The target was a DUF3303 domain-containing protein from Pseudonocardia, and the sequence used may represent just one domain of it. The binding site was a largely helical patch interrupted by a short loop.

Target sequence: MLWYCRYKWHSHTTVDALRTRILEQDAAGTNHPERIRGWYDLAGGGAGFMLIDTDEPRELTDMLQPYMDLLTWDVHAVYEQPSYEAIVESFRQRATAE

The binder was an antibody Fv with a heavy chain (HC) and a light chain (LC), numbered sequentially along each chain rather than by an antibody convention.

Starting design: VH: QVQLQESGPGLVAPSQSLSITCTVSGFSSPTFLVNWVRQPPGKGLEWLGMILGSGQTVYNSALKSRLSISKDNSKSQVFLKMNSLHTDDTARYYCARLLSRYIDYWGQGTTVTVSS VL: DIVLTQSPASLSASVGETVTITCRASGNIYKYLAWYQQKQGKSPQLLVYYADNLADGVPSRFSGSGSGTQYSLKINSLQPDDFGSYYCQHGHGPPWTFGGGTKLEIK

A model of the two together, with the target as the first chain:
């Protein structure tokens, strides 16, 4: 299951605090980098999002909760669309079946 | 320069407790972590556990019930305690610096012999 | 817990030979594997991290490789200083575990 995990830094979050937390959680084994399918920062900083692939909600909690004093998370279940051509063809088929 | 120095009891009786002190210098937590590894005579390496900058601990699953790791940041010291010793706990005990997931500096180790 | 199986347990070789030591993991460790060298009576030293990155000061005759569950350490043109014990260690997630070791002896 694919999860869209947007984060925003809290107003007092520093680069050093976040970098340090990432290293601590990496050592603790809670970051699960094998589950990260994408990680994007805003070019201006202070926010970004991750695409996380896990079927275990507890694993998602373990990845995100250790950062909640530094980041605010906005989390949504998502699914990958097929190619543009595949999705348009699917809509054509539905239209002709009605 | 990075230094880690272990200080332990040398000889300990079975069923007693082991306490080892690691004194560190030349690096700052929480970027670099201290972990413990032991090596029985003529045998391989066994990871024991670590303590994070936050004070959170992670232990070897088989030894978890007997292990306690703590620290005193004001003295730059990390402590290993192991209860209910057996003769199989005879080993050289290392404290070592963990960067991310790998050990990049090792102390000299201290030998602990568990014998009557 | 991930179990690491090193092979061979011991190996005899001559100076100038090339040797390969293997480490098999009981599950995918995603290249989070390190190699350590331990000379007789000394503490271990890091050789390789993240499967194929040499630690600072390690000669280029050492190389690591692998992915998934299969990893190797290769030592080209063995030198007298290379004899000792070698250990793999996984860093995928705690608990960290070590392989059983490979003793490399002069022939």
């Amino acid at each position: 299951m694919l999860w869209y995990c947007r984060y925003k830094w809290h107003s007092h979050t520093t680069v050093d605090a976040l970098r340090t937390r990432i290293l601590e959680q990496d050592a603790a084994g809670t970051n699960h980098p094998e589950r990260i399918r994408g990680w994007y920062d805003l070019a201006g900083g202070g926010a970004g999002f991750m695409l996380i692939d896990t079927d275990e909600p507890r694993e998602l909690t373990d990845m995100l909760q250790p950062y909640m004093d530094l980041l605010t998370w906005d989390v949504h279940a998502v699914y990958e669309q097929p190619s543009y051509e595949a999705i348009v063809e699917s809509f054509r088929q539905r239209a002709t079946a009605e | 320069q990075v230094q880690l120095q272990e200080s332990g009891p040398g000889l300990v009786a079975p069923s007693q407790s082991l306490s080892i002190t690691c004194t560190v210098s030349g690096f700052s937590s929480p970027t670099f972590l201290v972990n413990w590894v032991r090596q029985p005579p003529g045998k391989g390496l066994e990871w024991l556990g670590m303590i994070l900058g936050s004070g959170q601990t992670v232990y070897n699953s088989a030894l978890k019930s007997r292990l306690s790791i703590s620290k005193d940041n004001s003295k730059s010291q990390v402590f290993l305690k192991m209860n209910s010793l057996h003769t199989d706990d005879t080993a050289r005990y290392y404290c070592a610096r963990l960067l991310s997931r790998y050990i990049d500096y090792w102390g000299q180790g201290t030998t602990v012999t568990v014998s009557s | 817990d991930i179990v690491l199986t090193q092979s061979p347990a011991s190996l005899s070789a001559s100076v100038g030979e090339t040797v390969t030591i293997t480490c098999r993991a009981s599950g995918n460790i995603y290249k989070y594997l390190a190699w350590y060298q331990q000379k007789q009576g000394k503490s271990p030293q890091l050789l390789v991290y993240y499967a194929d990155n040499l630690a600072d000061g390690v000669p280029s005759r050492f190389s690591g490789s692998g992915s998934g569950t299969q990893y190797s350490l290769k030592i080209n043109s063995l030198q007298p200083d290379d004899f000792g014990s070698y250990y793999c260690q996984h860093g995928h997630g705690p608990p960290w575990t070590f392989g059983g070791g490979t003793k490399l002896e002069i022939k």

All structures and binding effects described here were computed, and none was tested experimentally.

On the target, acidic Glu24 and Asp26 led into the small Ala27 and Ala28, then a loop holding Gly29, Thr30 and His32, followed by Pro33 and Glu34. In the starting design, the HC covered the first part of this stretch, with HC Arg101 forming a salt bridge to Asp26. The LC reached from Ala27 to Glu34.

Trial 1 combined HC Leu33Gly in CDR-H1 with HC Leu98Tyr in CDR-H3. Both leucines had grazed target Ala27. The pair was predicted to be a loss for binding, and the starting sequence remained the working design. The variant had no reliable docked position. Removing one side chain may have left a gap, or enlarging the other may have caused crowding, but the two effects could not be separated.

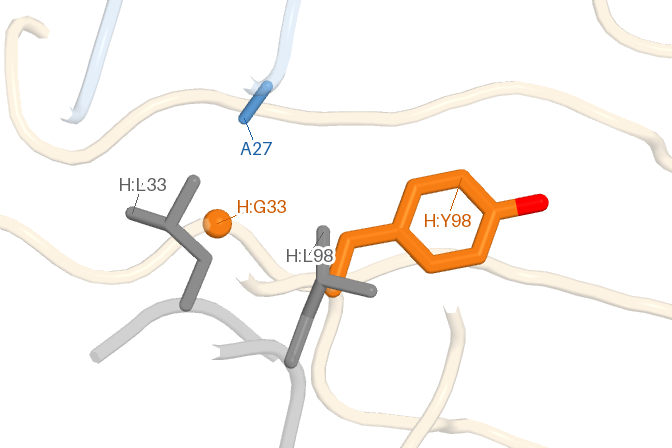
HC Leu33Gly and HC Leu98Tyr near target Ala27, with old side chains in gray, new ones in orange and target residues in blue. Throughout, dashed lines are the polar contacts of just the one model drawn; the discussion ignores those that don't recur across predictions.

Trial 2 made HC Ser100Met in CDR-H3, where the serine had donated a hydrogen bond to target Asp26. By prediction, the mutant should bind less avidly than the working design, so it was set aside. No convincing complex emerged. Methionine is longer than serine and has no hydroxyl, which probably made it a poor neighbor for a carboxylate.

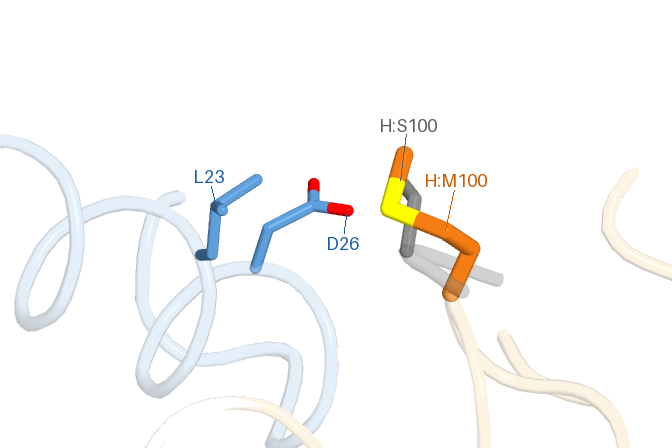
HC Ser100Met with target Leu23 and Asp26.

Trial 3 introduced HC Leu52Pro in CDR-H2. The leucine had lightly touched target Glu24, Ala27 and Ala28. Our model estimated that the edit diminished binding, and leucine stayed. The variant's placement was again uncertain. Proline restricts the backbone and lacks an amide hydrogen, so it may have distorted the loop while also shortening its nonpolar reach.

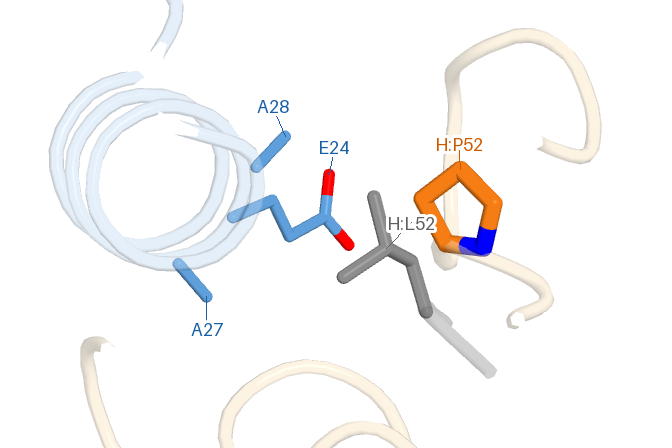
HC Leu52Pro with target Glu24, Ala27 and Ala28.

Trial 4 tried HC Val58Phe, also in CDR-H2, where the valine had made no consistent contact with the target. The edit was a predicted gain for binding and entered the working design. The new ring packed against target Thr30, apparently spanning a distance that valine could not. The light chain's contacts shifted too: LC His92 gained a hydrogen bond to target Glu34, LC Pro94 moved from target Gly29 to Thr30, and LC Tyr32 lost its packing on target Pro33. The benefit may therefore have included a small resettling of the interface.

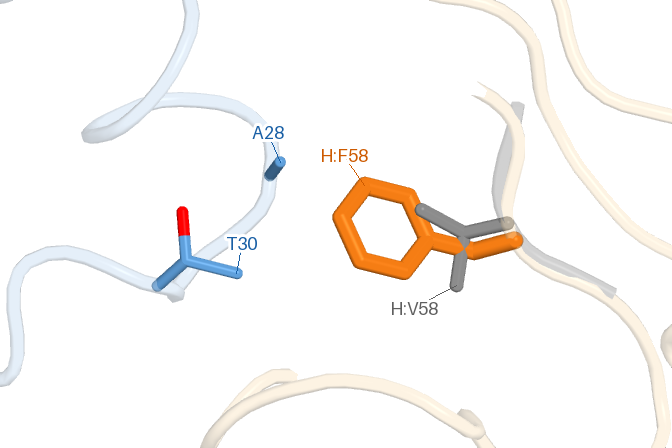
HC Val58Phe with target Ala28 and Thr30, the old binder laid onto the new pose.

Trial 5 placed HC Gly53Arg in CDR-H2, where the glycine had only brushed target Glu24. The mutant was expected to bind less avidly than the working design and was dropped. Arginine packed on Glu24 and made a backbone hydrogen bond to it, but formed no salt bridge. These added contacts did not explain the result. One possibility is that the loop needed a backbone shape that glycine adopts more easily.

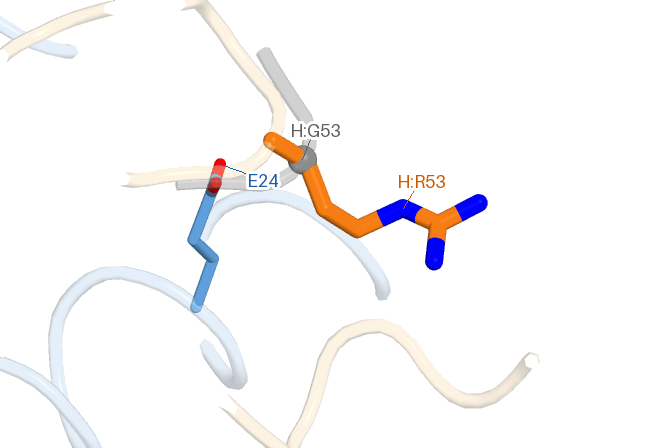
HC Gly53Arg with target Glu24.

Trial 6 paired HC Phe58Leu with LC Tyr30His in CDR-L1. The phenylalanine had rested on target Thr30, and the tyrosine on target Glu34. Our model estimated that the pair weakened binding, and neither edit was kept. LC His30 still packed on Glu34, whereas HC Leu58 only skimmed target Ala28 and Thr30. The reduced packing at HC 58 was a plausible cause, although neither edit was tried alone.

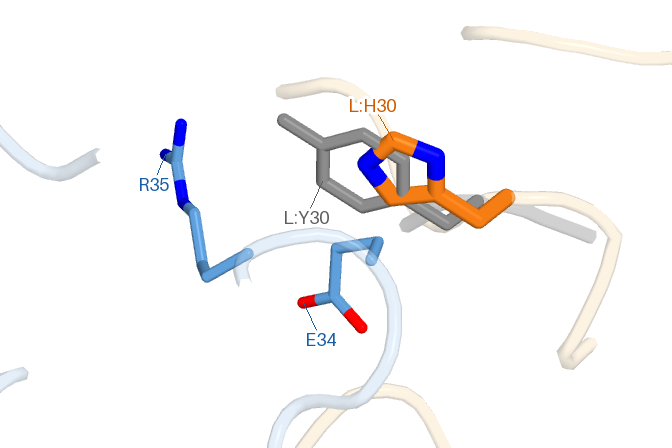
LC Tyr30His with target Glu34 and Arg35.

Trial 7 combined HC Gly53Glu with HC Leu98Tyr. The old residues had made slight contact with target Glu24 and Ala27, respectively. Together the edits were a large predicted loss for binding and were discarded. The variant could not be placed with confidence. A new carboxylate near Glu24 could have been repelled, on top of any cost of giving up glycine. However, HC Leu98Tyr had also been part of the weaker pair in trial 1, so the blame could not be assigned.

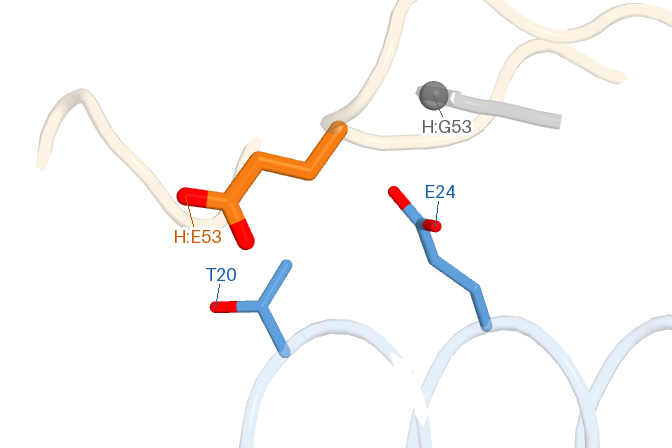
HC Gly53Glu with target Thr20 and Glu24.

Trial 8 made HC Ser100Thr. In the working design, this serine now only grazed target Asp26 and Ala27. The mutant was predicted to bind about as well as the working design, which kept its serine. Threonine retained just a light touch on Ala27. Read alongside the methionine result, this suggested that the position accepted small polar residues and that close contact with Asp26 was not essential there.

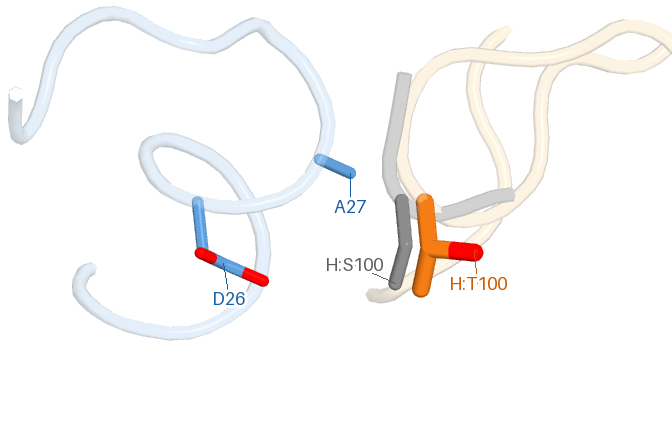
HC Ser100Thr with target Asp26 and Ala27.

Trial 9 tested HC Phe58Trp, replacing the ring that lay against target Thr30. Our model estimated that the edit left binding essentially unchanged, and phenylalanine was retained. Tryptophan packed on the same threonine. Either aromatic ring seemed able to cover it, and the larger one found no further firm contact.

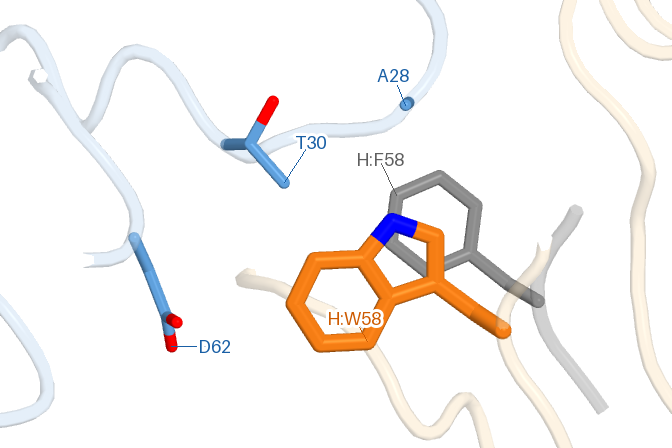
HC Phe58Trp with target Ala28, Thr30 and Asp62.

Trial 10 changed the same Thr30-packing residue with HC Phe58Asp. This was computed to be a large loss for binding, so the working design stood. No dependable binding arrangement was found. Aspartate is short and costly to strip of water, and it added negative charge facing an acidic site. Across the residues tried at HC 58, a broad aromatic surface appeared to suit best.

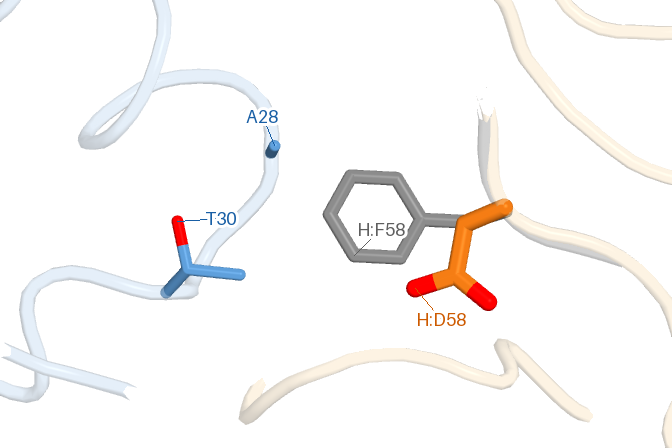
HC Phe58Asp with target Ala28 and Thr30, the variant laid onto the earlier design's pose.

Trial 11 introduced HC Ser54Gly in CDR-H2, where the serine had formed a backbone hydrogen bond to target Glu24. The mutant was expected to bind much as the working design did and was not carried forward. Glycine kept only a faint contact with Glu24. HC Pro30 also lost its packing on target Thr20, as did HC Thr31 on target Leu23. These contacts at the edge of the site apparently contributed little.

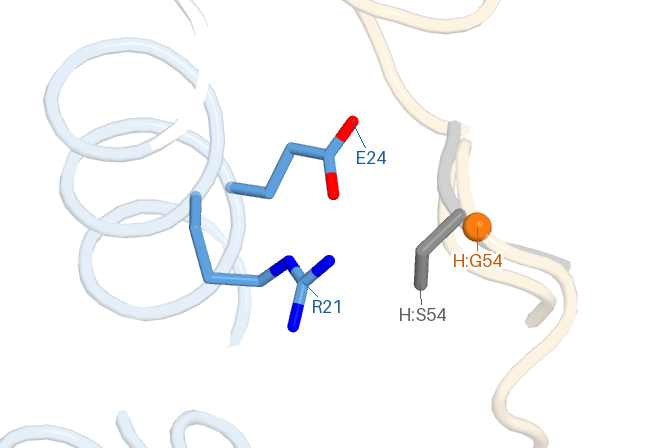
HC Ser54Gly with target Arg21 and Glu24.

Trial 12 made LC Tyr30Arg, exchanging the tyrosine that packed on target Glu34. Our model estimated that the edit made no real difference to binding, and tyrosine stayed. Arginine packed on Glu34 without forming a salt bridge. Elsewhere, HC Leu33 shifted from target Ala27 to Glu24, HC Leu98 met Ala27, and HC Ser54 met target Arg21, while the contacts with target Thr20 and Leu23 were lost. As in trial 5, placing a positive charge beside a glutamate did not guarantee an ion pair.

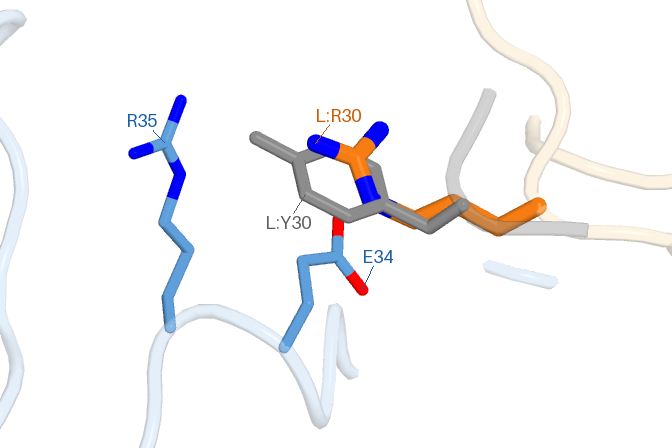
LC Tyr30Arg with target Glu34 and Arg35.

Trial 13 combined HC Leu99Lys and HC Tyr102Lys in CDR-H3. Neither original residue had been in stable contact with the target. The pair was a predicted gain for binding, and both edits joined the working design. The lysines made no lasting contact either. HC Leu33 gained packing on target Glu24 and lost it on Ala28, HC Leu98 settled against target Ala27, and HC Pro30 and Thr31 let go of target Thr20 and Leu23. Similar shifts had brought no benefit in trial 12, so the contacts alone did not explain the gain. Longer-range attraction to the acidic site or a change in loop shape may have helped, and neither lysine could be credited individually.

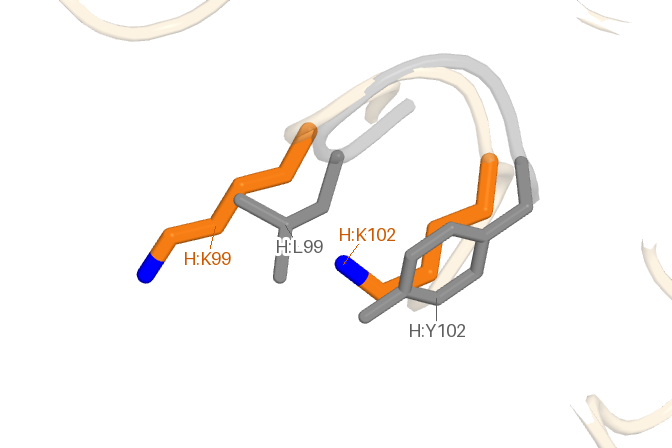
HC Leu99Lys and HC Tyr102Lys, with no target residue close enough to be drawn.

Trial 14 tried HC Leu33Met, at a CDR-H1 position that now packed on target Glu24. By prediction, the mutant should bind more avidly than the working design, and the edit was adopted. Methionine packed on the same glutamate, so no new partner accounted for the improvement. Its flexible, unbranched side chain may simply have fitted better along the nonpolar part of Glu24.

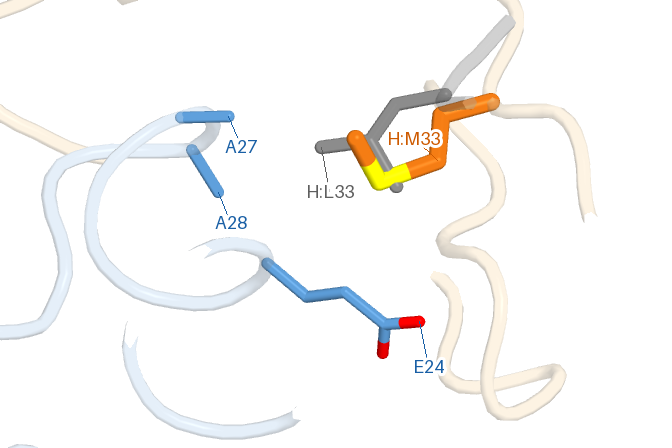
HC Leu33Met with target Glu24, Ala27 and Ala28.

Trial 15 placed LC Gly93Leu in CDR-L3, where the glycine had lightly touched target Ala28, Gly29 and His32. Our model estimated that the edit greatly diminished binding, and glycine was kept. Leucine packed on target Thr30 and His32. HC Met33 also gained packing on target Ala27, LC Pro94 gained packing on target Ala28, and HC Ser54 gained a hydrogen bond to target Glu24. However, HC Arg101 lost its salt bridge to target Asp26, LC Trp96 lost its hydrogen bond to the Ala28 backbone, and LC His92 came off target His32. The added bulk probably wedged the partners out of register, trading central polar bonds for less useful contacts.

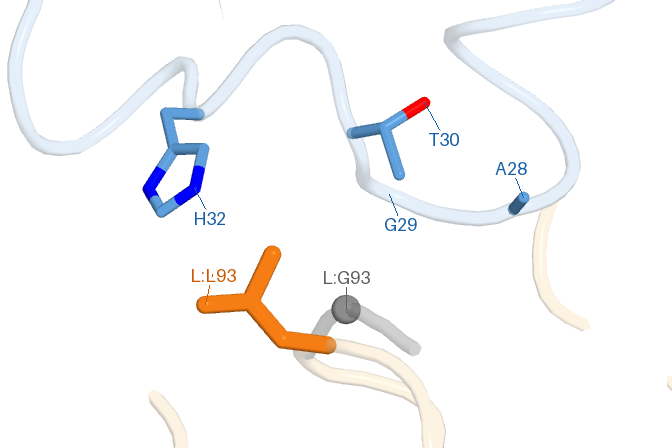
LC Gly93Leu with target Ala28, Gly29, Thr30 and His32.

The best design overall was the one from trial 14, carrying HC Leu33Met, Val58Phe, Leu99Lys and Tyr102Lys with an unchanged LC. It was predicted to bind far better than the starting design, and its modeled interface was moderately confident.

Final design: VH: QVQLQESGPGLVAPSQSLSITCTVSGFSSPTFMVNWVRQPPGKGLEWLGMILGSGQTFYNSALKSRLSISKDNSKSQVFLKMNSLHTDDTARYYCARLKSRKIDYWGQGTTVTVSS VL: DIVLTQSPASLSASVGETVTITCRASGNIYKYLAWYQQKQGKSPQLLVYYADNLADGVPSRFSGSGSGTQYSLKINSLQPDDFGSYYCQHGHGPPWTFGGGTKLEIK

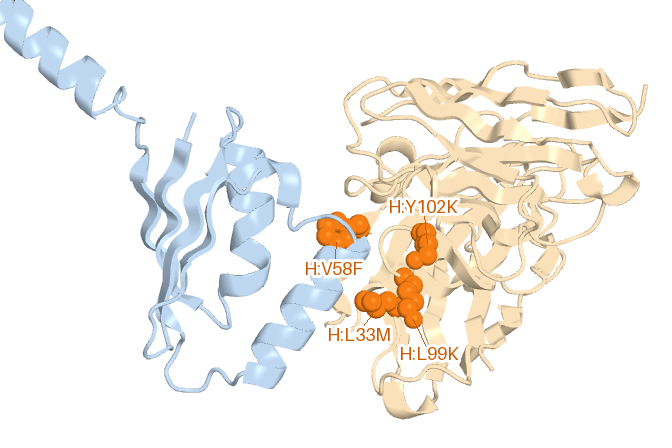
The whole final complex, with the target in pale blue, the binder in pale orange and side chains that differ from the start as orange spheres.

The predictions favored a binder that fitted closely along target Glu24 to Glu34. At the center, HC Arg101 paired with target Asp26 and hydrogen-bonded to the backbone of Asp26 and Ala27, while LC Trp96 bonded to the backbone of target Ala28. Nonpolar side chains covered the two alanines, with HC Leu98 on Ala27 and HC Met50, HC Leu52 and LC Trp96 on Ala28. Target Thr30 was best met by an aromatic ring at HC 58, alongside LC Pro94, and target Glu24 by methionine at HC 33. LC His92 and LC Tyr30 covered the His32 and Glu34 end, where arginine served about as well as the tyrosine.

The predictions also favored the lysine pair at HC 99 and 102, a small polar residue at HC 100, and glycine at HC 53 and LC 93. They argued against proline at HC 52, acidic residues at HC 58 and possibly HC 53, and, tentatively, tyrosine at HC 98. Above all, they disfavored added bulk that made new contacts at the expense of the polar bonds to target Asp26 and Ala28.